Student: The target is gluconokinase from Alphaproteobacteria, an enzyme that phosphorylates gluconate, and the binder is a 65-residue minibinder.

Target sequence: MSMERSVSRFEQSHVVIMGVSGCGKSTVGAALAALSRLEYVDGDDLHPVANVDKMRAGIPLTDADRQPWLEDCGAALGRAHTGLILGCSALKLSYREIIRRTAFPAKPVFVYLHGSREVLSARMGQREGHYMPTSLLDSQLATLEPPTGPEGAITVDIDQPADRIAELIFNGLGWRAESIARQGK

Starting binder: QRRFGDNDDEDRRWIRRKIDEIEREAADAARRARRGRRRRRDRRRFFNRAFRRGLRKLMSRIGWI

Computed backbone of the complex, before any changes:
């Protein structure tokens, strides 16, 4: 097969890496950023102070609290004219729709880092020494609405090295060596 | 489902301990962060930034968002 190049590959440079805690969003995001020369932004850094203050008080966020945070995530994507890799749990379809709406005219592709409960729990135990209650992981899994076919998301299994995951994402986005060669310019 | 103890209470206690740990670490860092200048306002600003950063990371870990 001849090597045909897609002109629009670089125009799909807006990516949201999603998944529950422990799935490796920041590690994978950094690896993908290194491959693509796109910036990685941790969406948790975009929480307004009011949300941080609720956390300080030990009070869980509501969807009303999440709305302005999710809008800030979308706005960051929309302002990044050359592209952006954003890490955001984005567990519900409605959250992903807020991000998509506010990122317009940028059209982010969601990458779902999928892991079984067993893999996720083991990763948390390694980092936390079994400090974190498993009920907090179970709550996230109960909230999660995995993206399905109509969303056009890319799903990647996390039970493999982060560099491998980043390569699978790179290829799944249709990015090619041409995109990497432009990093030097 | 089960009515043995309250997992929400255990979660809240664990979360409270983590918040207290983050606060102590921010306070310790603020006390150590001095060279040539000692203004209480600067230490408070440093503390607030460090504490908020730690809280944002905790929110991610526990999935409250």

Where do they meet?

Tutor: The binder's first helix lies against target Y131, P133, S135 and L136. Its second helix and tail cover target D44, H47, V52, M55, R56 and the loop that follows. All structures and binding outcomes here come from computation, not measurement.

Student: Tell me plainly whether R56L helps or harms binding.

Tutor: It is predicted to help, and becomes the incumbent. In the second helix, binder R56 lay against target D44, D45 and V52 and hydrogen-bonded to the H47 backbone. Leucine rests on target H47 and M55, while binder R52 takes over that bond and adds one to the D45 backbone. A compact nonpolar side chain seems to suit the spot, with a neighbour doing the polar work.

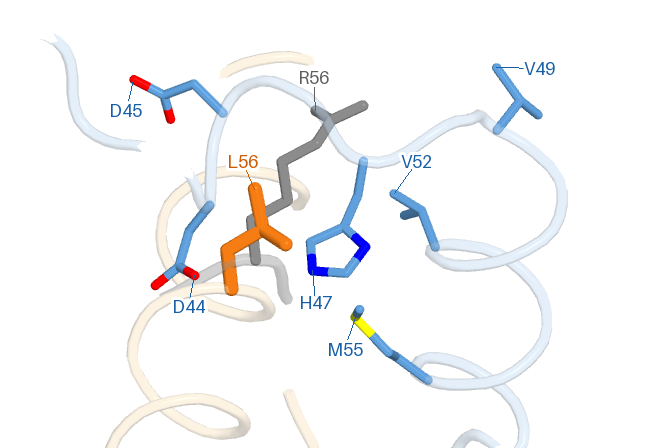
R56L near target D44, H47, V52 and M55, with the old side chain gray, the new one orange and target residues blue. Each close-up shows one of several predicted models, with close polar atoms joined by dashes; some don't hold up in repeat predictions, and the text doesn't count them.

Student: Does R52S+L55Y+L56Q reduce binding?

Tutor: Yes, the predicted loss is large, and the binder has no reliable placement. Binder R52 bonded to the target backbone, L55 touched target M55 and R56, and L56 touched target H47 and M55. Shortening the arginine and making both leucines more polar may undo this patch, though no one change can be blamed.

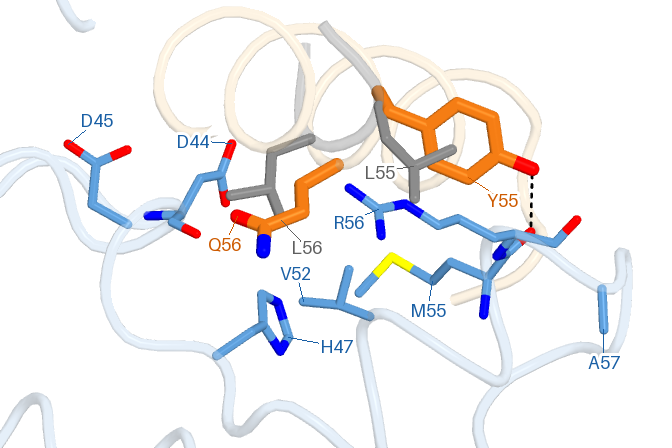
L56Q and L55Y near target H47, V52, M55 and R56.

Student: Predict the consequence of E21L+I62Y for target engagement.

Tutor: Probably much weaker engagement, with no dependable docking. Binder E21, in the first helix, had no lasting contact, whereas I62, late in the second, leaned on target L136. Tyrosine may be too bulky there, but E21L could also contribute.

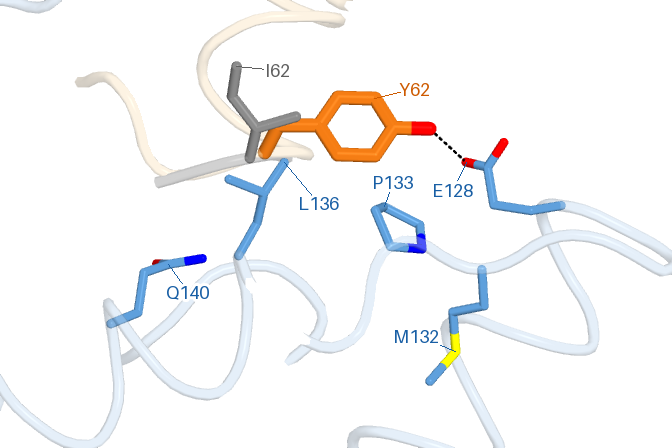
I62Y near target M132, P133, L136 and Q140.

Student: Evaluate D11G+I15V+E21N: better binder, worse binder, or equivalent?

Tutor: Worse, by prediction. Binder D11 hydrogen-bonded to target S135 and touched L136, which binder I15 grazed. None of the new residues holds a contact, and binder W14 loses its bond to the target Y131 backbone. Glycine and asparagine also favor helices poorly, so the first helix may loosen.

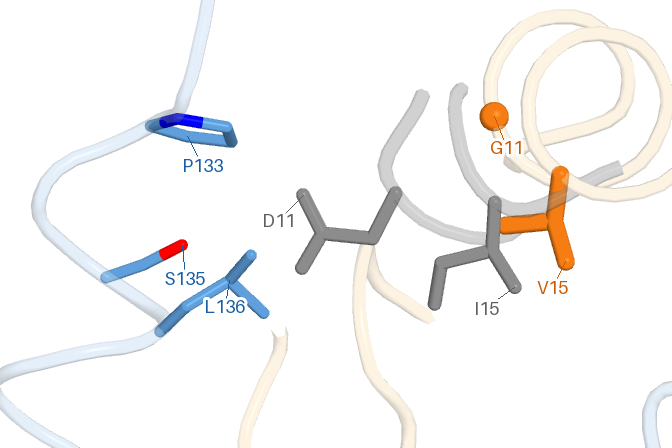
D11G and I15V near target P133, S135 and L136.

Student: Does I62V+I65A help or harm?

Tutor: The prediction is that it helps, and both changes carry forward. Binder V62 keeps isoleucine's contact with target L136. At the tail's end, I65 pressed against target D44, H47, M55 and L61 and bonded through its backbone to S89; alanine only brushes the area. Less bulk may let the tail settle more easily, but the changes share the credit.

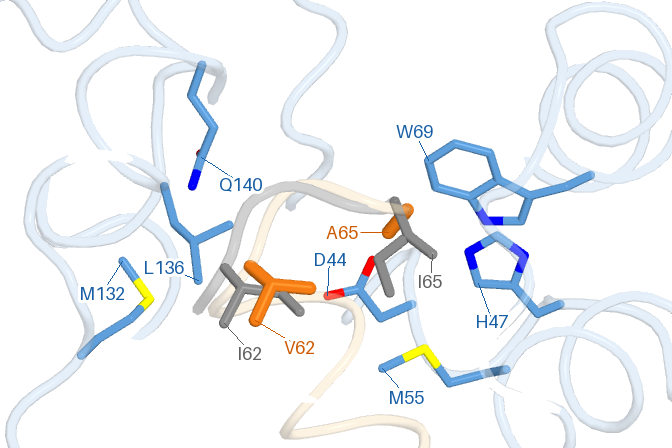
I65A and I62V near target D44, H47, M55 and L136.

Student: Does I15P+R61A reduce binding?

Tutor: Yes, sharply in the model, which finds no convincing complex. Binder I15 rested on target L136, and proline there is likely to disrupt the first helix. Binder R61 bonded to target S21 and Q140 through its backbone, as alanine could in principle, so proline is the likelier cause.

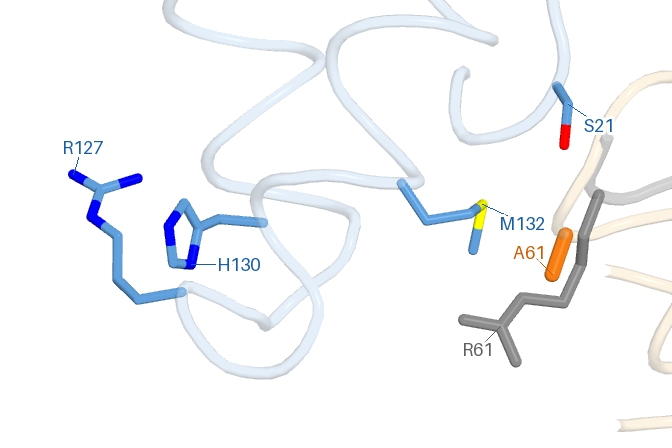
R61A near target S21, R127, H130 and M132.

Student: What should R2H+R52N+L55I do to engagement?

Tutor: Probably strengthen it, making this the new incumbent. Binder N52 trades arginine's bond to the target H47 backbone for contact with V52 and a hydrogen bond to target R56, a natural partner for a neutral amide. Binder I55 stays on target M55 and R56 but leaves V52. Near the binder's start, H2 gives up a salt bridge to target D138, while binder W64 gains a backbone bond to target L61. The new bonds may outweigh the losses.

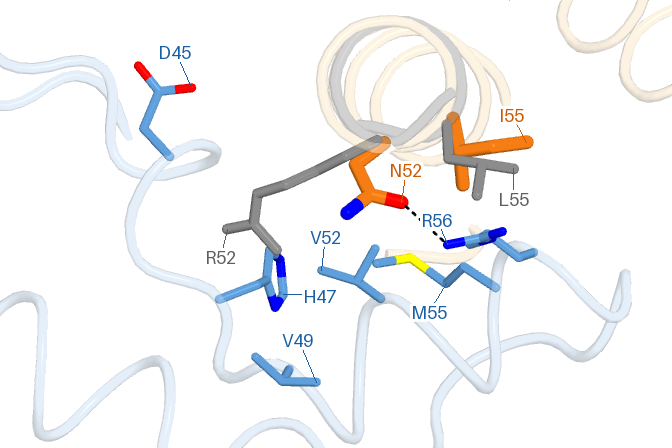
L55I and R52N near target H47, V52, M55 and R56.

Student: Evaluate F4D+F51L+A65I.

Tutor: A worse binder, as modelled. Binder F4 lay against target D138, S139 and A142; aspartate loses all that, perhaps repelled by D138. Binder L51 still meets target R56, but N52's bond to that arginine disappears. Binder I65 swaps alanine's backbone bond to target R66 for contact with D44, H47, M55 and W69, which evidently does not compensate.

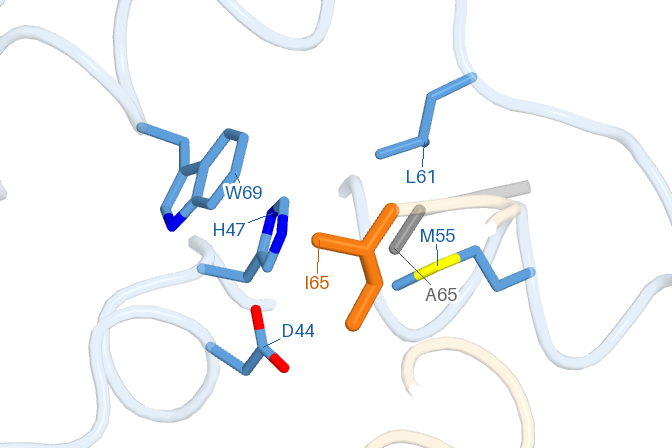
A65I near target D44, H47, M55 and W69.

Student: Plainly, does S60R+R61N help or harm?

Tutor: It is expected to harm. Binder S60 hydrogen-bonded to target D44, and arginine forms salt bridges with D42 and D44 instead. Binder N61 keeps the backbone bonds to target S21 and Q140 but loses arginine's contacts with M124, E128 and M132, including the E128 salt bridge. This step alone cannot say which change costs more.

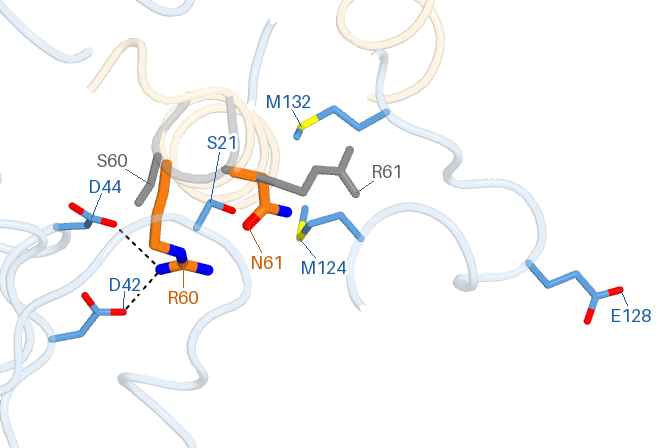
R61N and S60R near target D42, D44, E128 and M132.

Student: Does F4L+K57F+R61N reduce binding?

Tutor: No, predicted binding increases, and all three join the incumbent. Binder L4 only skims target S139, where phenylalanine lay more broadly, and position 57 stays off the target. Binder N61 again keeps only the backbone bonds. The contacts don't explain the gain, but R61N is evidently tolerable, which casts suspicion on S60R in the previous step.

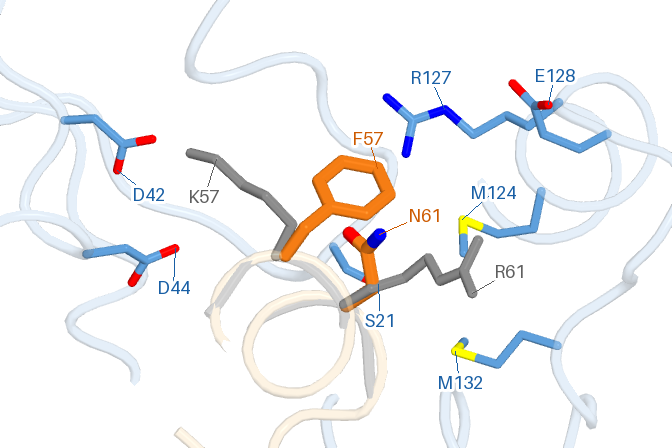
R61N and K57F, with target S21, M124, E128 and M132.

Student: Predict the consequence of I55K+M59W+S60Q.

Tutor: Probably far weaker engagement, and no trustworthy pose emerges. Binder I55 and M59 both covered target M55, and S60 bonded to target D44. Lysine would bring positive charge beside target R56, while tryptophan and glutamine need more room. Any of these could be responsible.

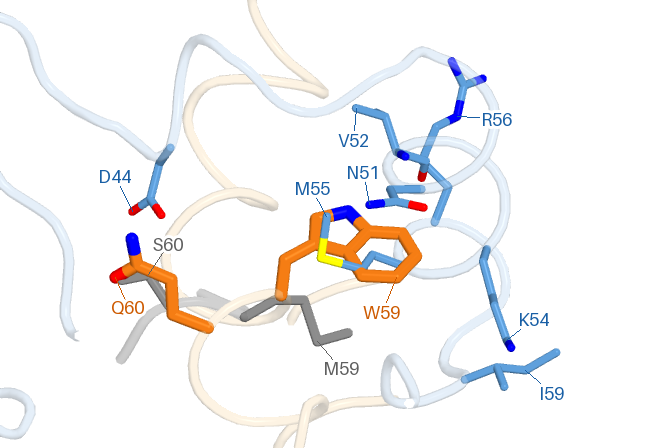
M59W and S60Q, laid onto the earlier design's pose, near target D44, V52, M55 and R56.

Student: Is D11N+S60R+A65I better, worse or equivalent?

Tutor: Much worse, the model says. Binder N11 keeps aspartate's bond to target S135 and adds bonds to the backbone there. Binder R60 pairs with target D42 and D45, and I65 keeps the R66 bond. Yet binder I15 leaves target L136, and the backbone bonds from binder N61 to target Q140 and binder W64 to target L61 vanish. The larger side chains may be pushing the binder out of position.

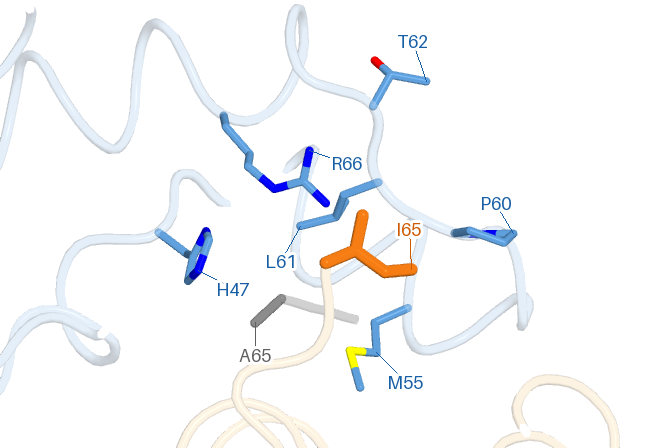
A65I near target H47, M55, L61 and R66.

Student: Tell me whether D6S+S60R+A65I helps or harms.

Tutor: It harms predicted binding greatly. Binder position 6 is off the target either way. Binder R60 replaces serine's hydrogen bond with salt bridges to target D42 and D44, and I65 shifts its backbone bond from target R66 to S89, lying against H47, M55 and W69. Binder W64 again loses its bond to target L61. S60R and A65I recur from the last step, making them the main suspects.

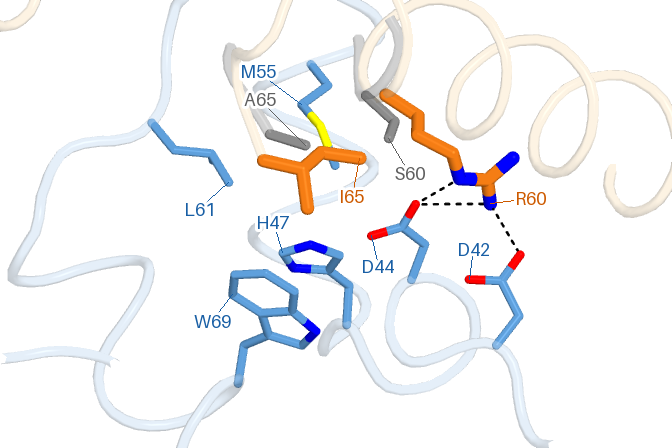
A65I and S60R near target D42, D44, H47, M55 and W69.

Student: Does F57E reduce binding?

Tutor: No, predicted binding holds about level, and the incumbent keeps F57. Neither residue makes a lasting target contact, so this second-helix position seems to accept very different chemistry.

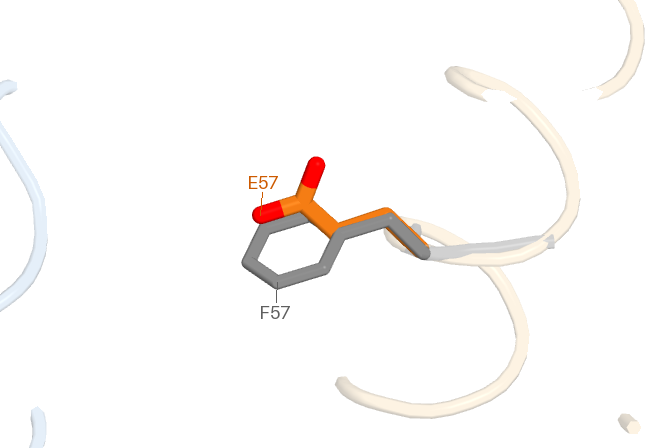
F57E, with no target residue close enough to be drawn.

Student: What do you predict for D11N+F51L+S60R?

Tutor: Probably much weaker engagement, with the binder's position left uncertain. Binder D11 held target S135, F51 lay on target R56, and S60 bonded to target D44. Each change has appeared in an earlier losing step, but never alone, so the blame stays shared.

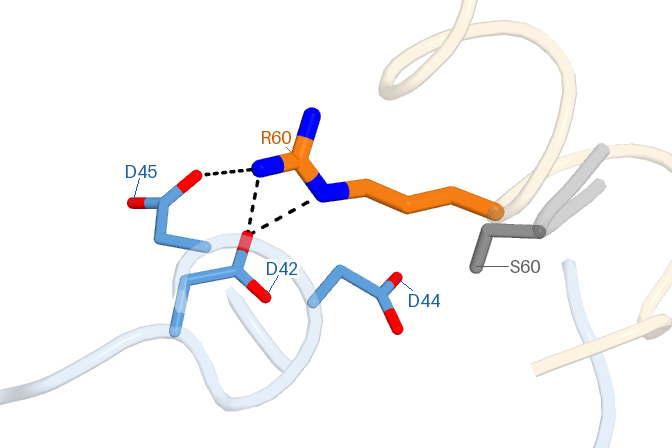
S60R near target D42, D44 and D45.

Student: Evaluate N52R+F57E+A65I.

Tutor: A far worse binder in the prediction. Binder R52 returns to the target D45 and H47 backbone, abandoning asparagine's bond to target R56. Binder I65 trades the target R66 bond for contact with D44, H47 and W69, and the link from binder W64 to target L61 goes too. F57E alone was neutral, so the two reversions probably account for the drop.

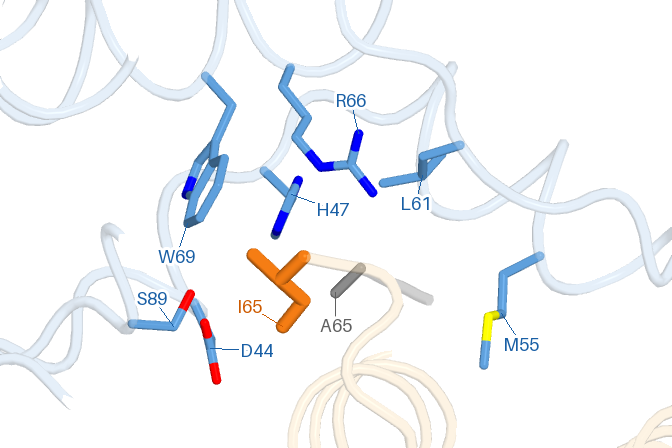
A65I near target D44, H47, R66 and W69.

Student: Does K18F+N48E+A65Q help or harm?

Tutor: It is predicted to harm severely, leaving no credible bound arrangement. Binder K18 hydrogen-bonded to target H130, N48 to target R56, and the A65 backbone to target R66. Phenylalanine cannot make lysine's bond, and glutamine may crowd the tail. Glutamate could in principle pair with target R56, so its part is unclear.

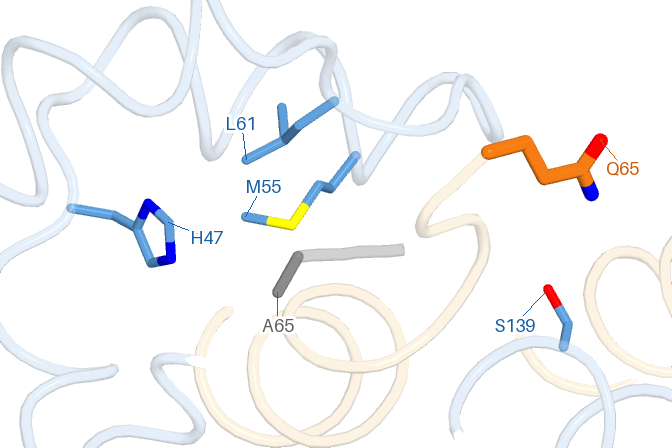
A65Q, laid onto the earlier design's pose, near target H47, M55 and L61.

Student: Which design comes out best overall?

Tutor: The one carrying R2H+F4L+R52N+L55I+R56L+K57F+R61N+I62V+I65A. Its predicted binding is far better than the starting design's, and its interface is modelled with confidence.

Final binder: QHRLGDNDDEDRRWIRRKIDEIEREAADAARRARRGRRRRRDRRRFFNRAFNRGILFLMSNVGWA

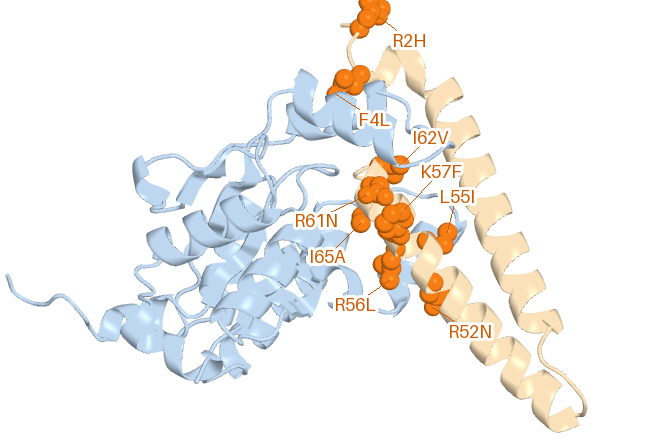
The whole final complex, with the target pale blue, the binder pale orange and side chains that differ from the start as orange spheres.

Student: So what does this target want from a binder?

Tutor: The predictions favor two patches. In one, binder W14 covers target Y131 through P133 and joins I15 and V62 on L136, while binder D11 and K18 hydrogen-bond to target S135 and H130. In the other, nonpolar binder F51, I55, L56 and M59 cover target H47, M55 and R56, with neutral amides at binder 48 and 52 bonding to that arginine.

Toward the tail, they favor small side chains: serine at binder 60 for target D44, valine at 62 and alanine at 65. The backbone does much of the bonding here, from binder N61 to target S21 and Q140, binder W64 to target L61, and binder A65 to target R66. Binder position 57 appears tolerant.

They disfavor glycine or proline in the first helix's contact face, charged or bulky polar residues at binder 55, and large side chains at 60, 62 and 65, though these were tested only alongside other changes. Every variant with arginine at 60 fares worse in the model, even when it forms salt bridges, so added contacts seem worthwhile only if the rest of the interface stays in place.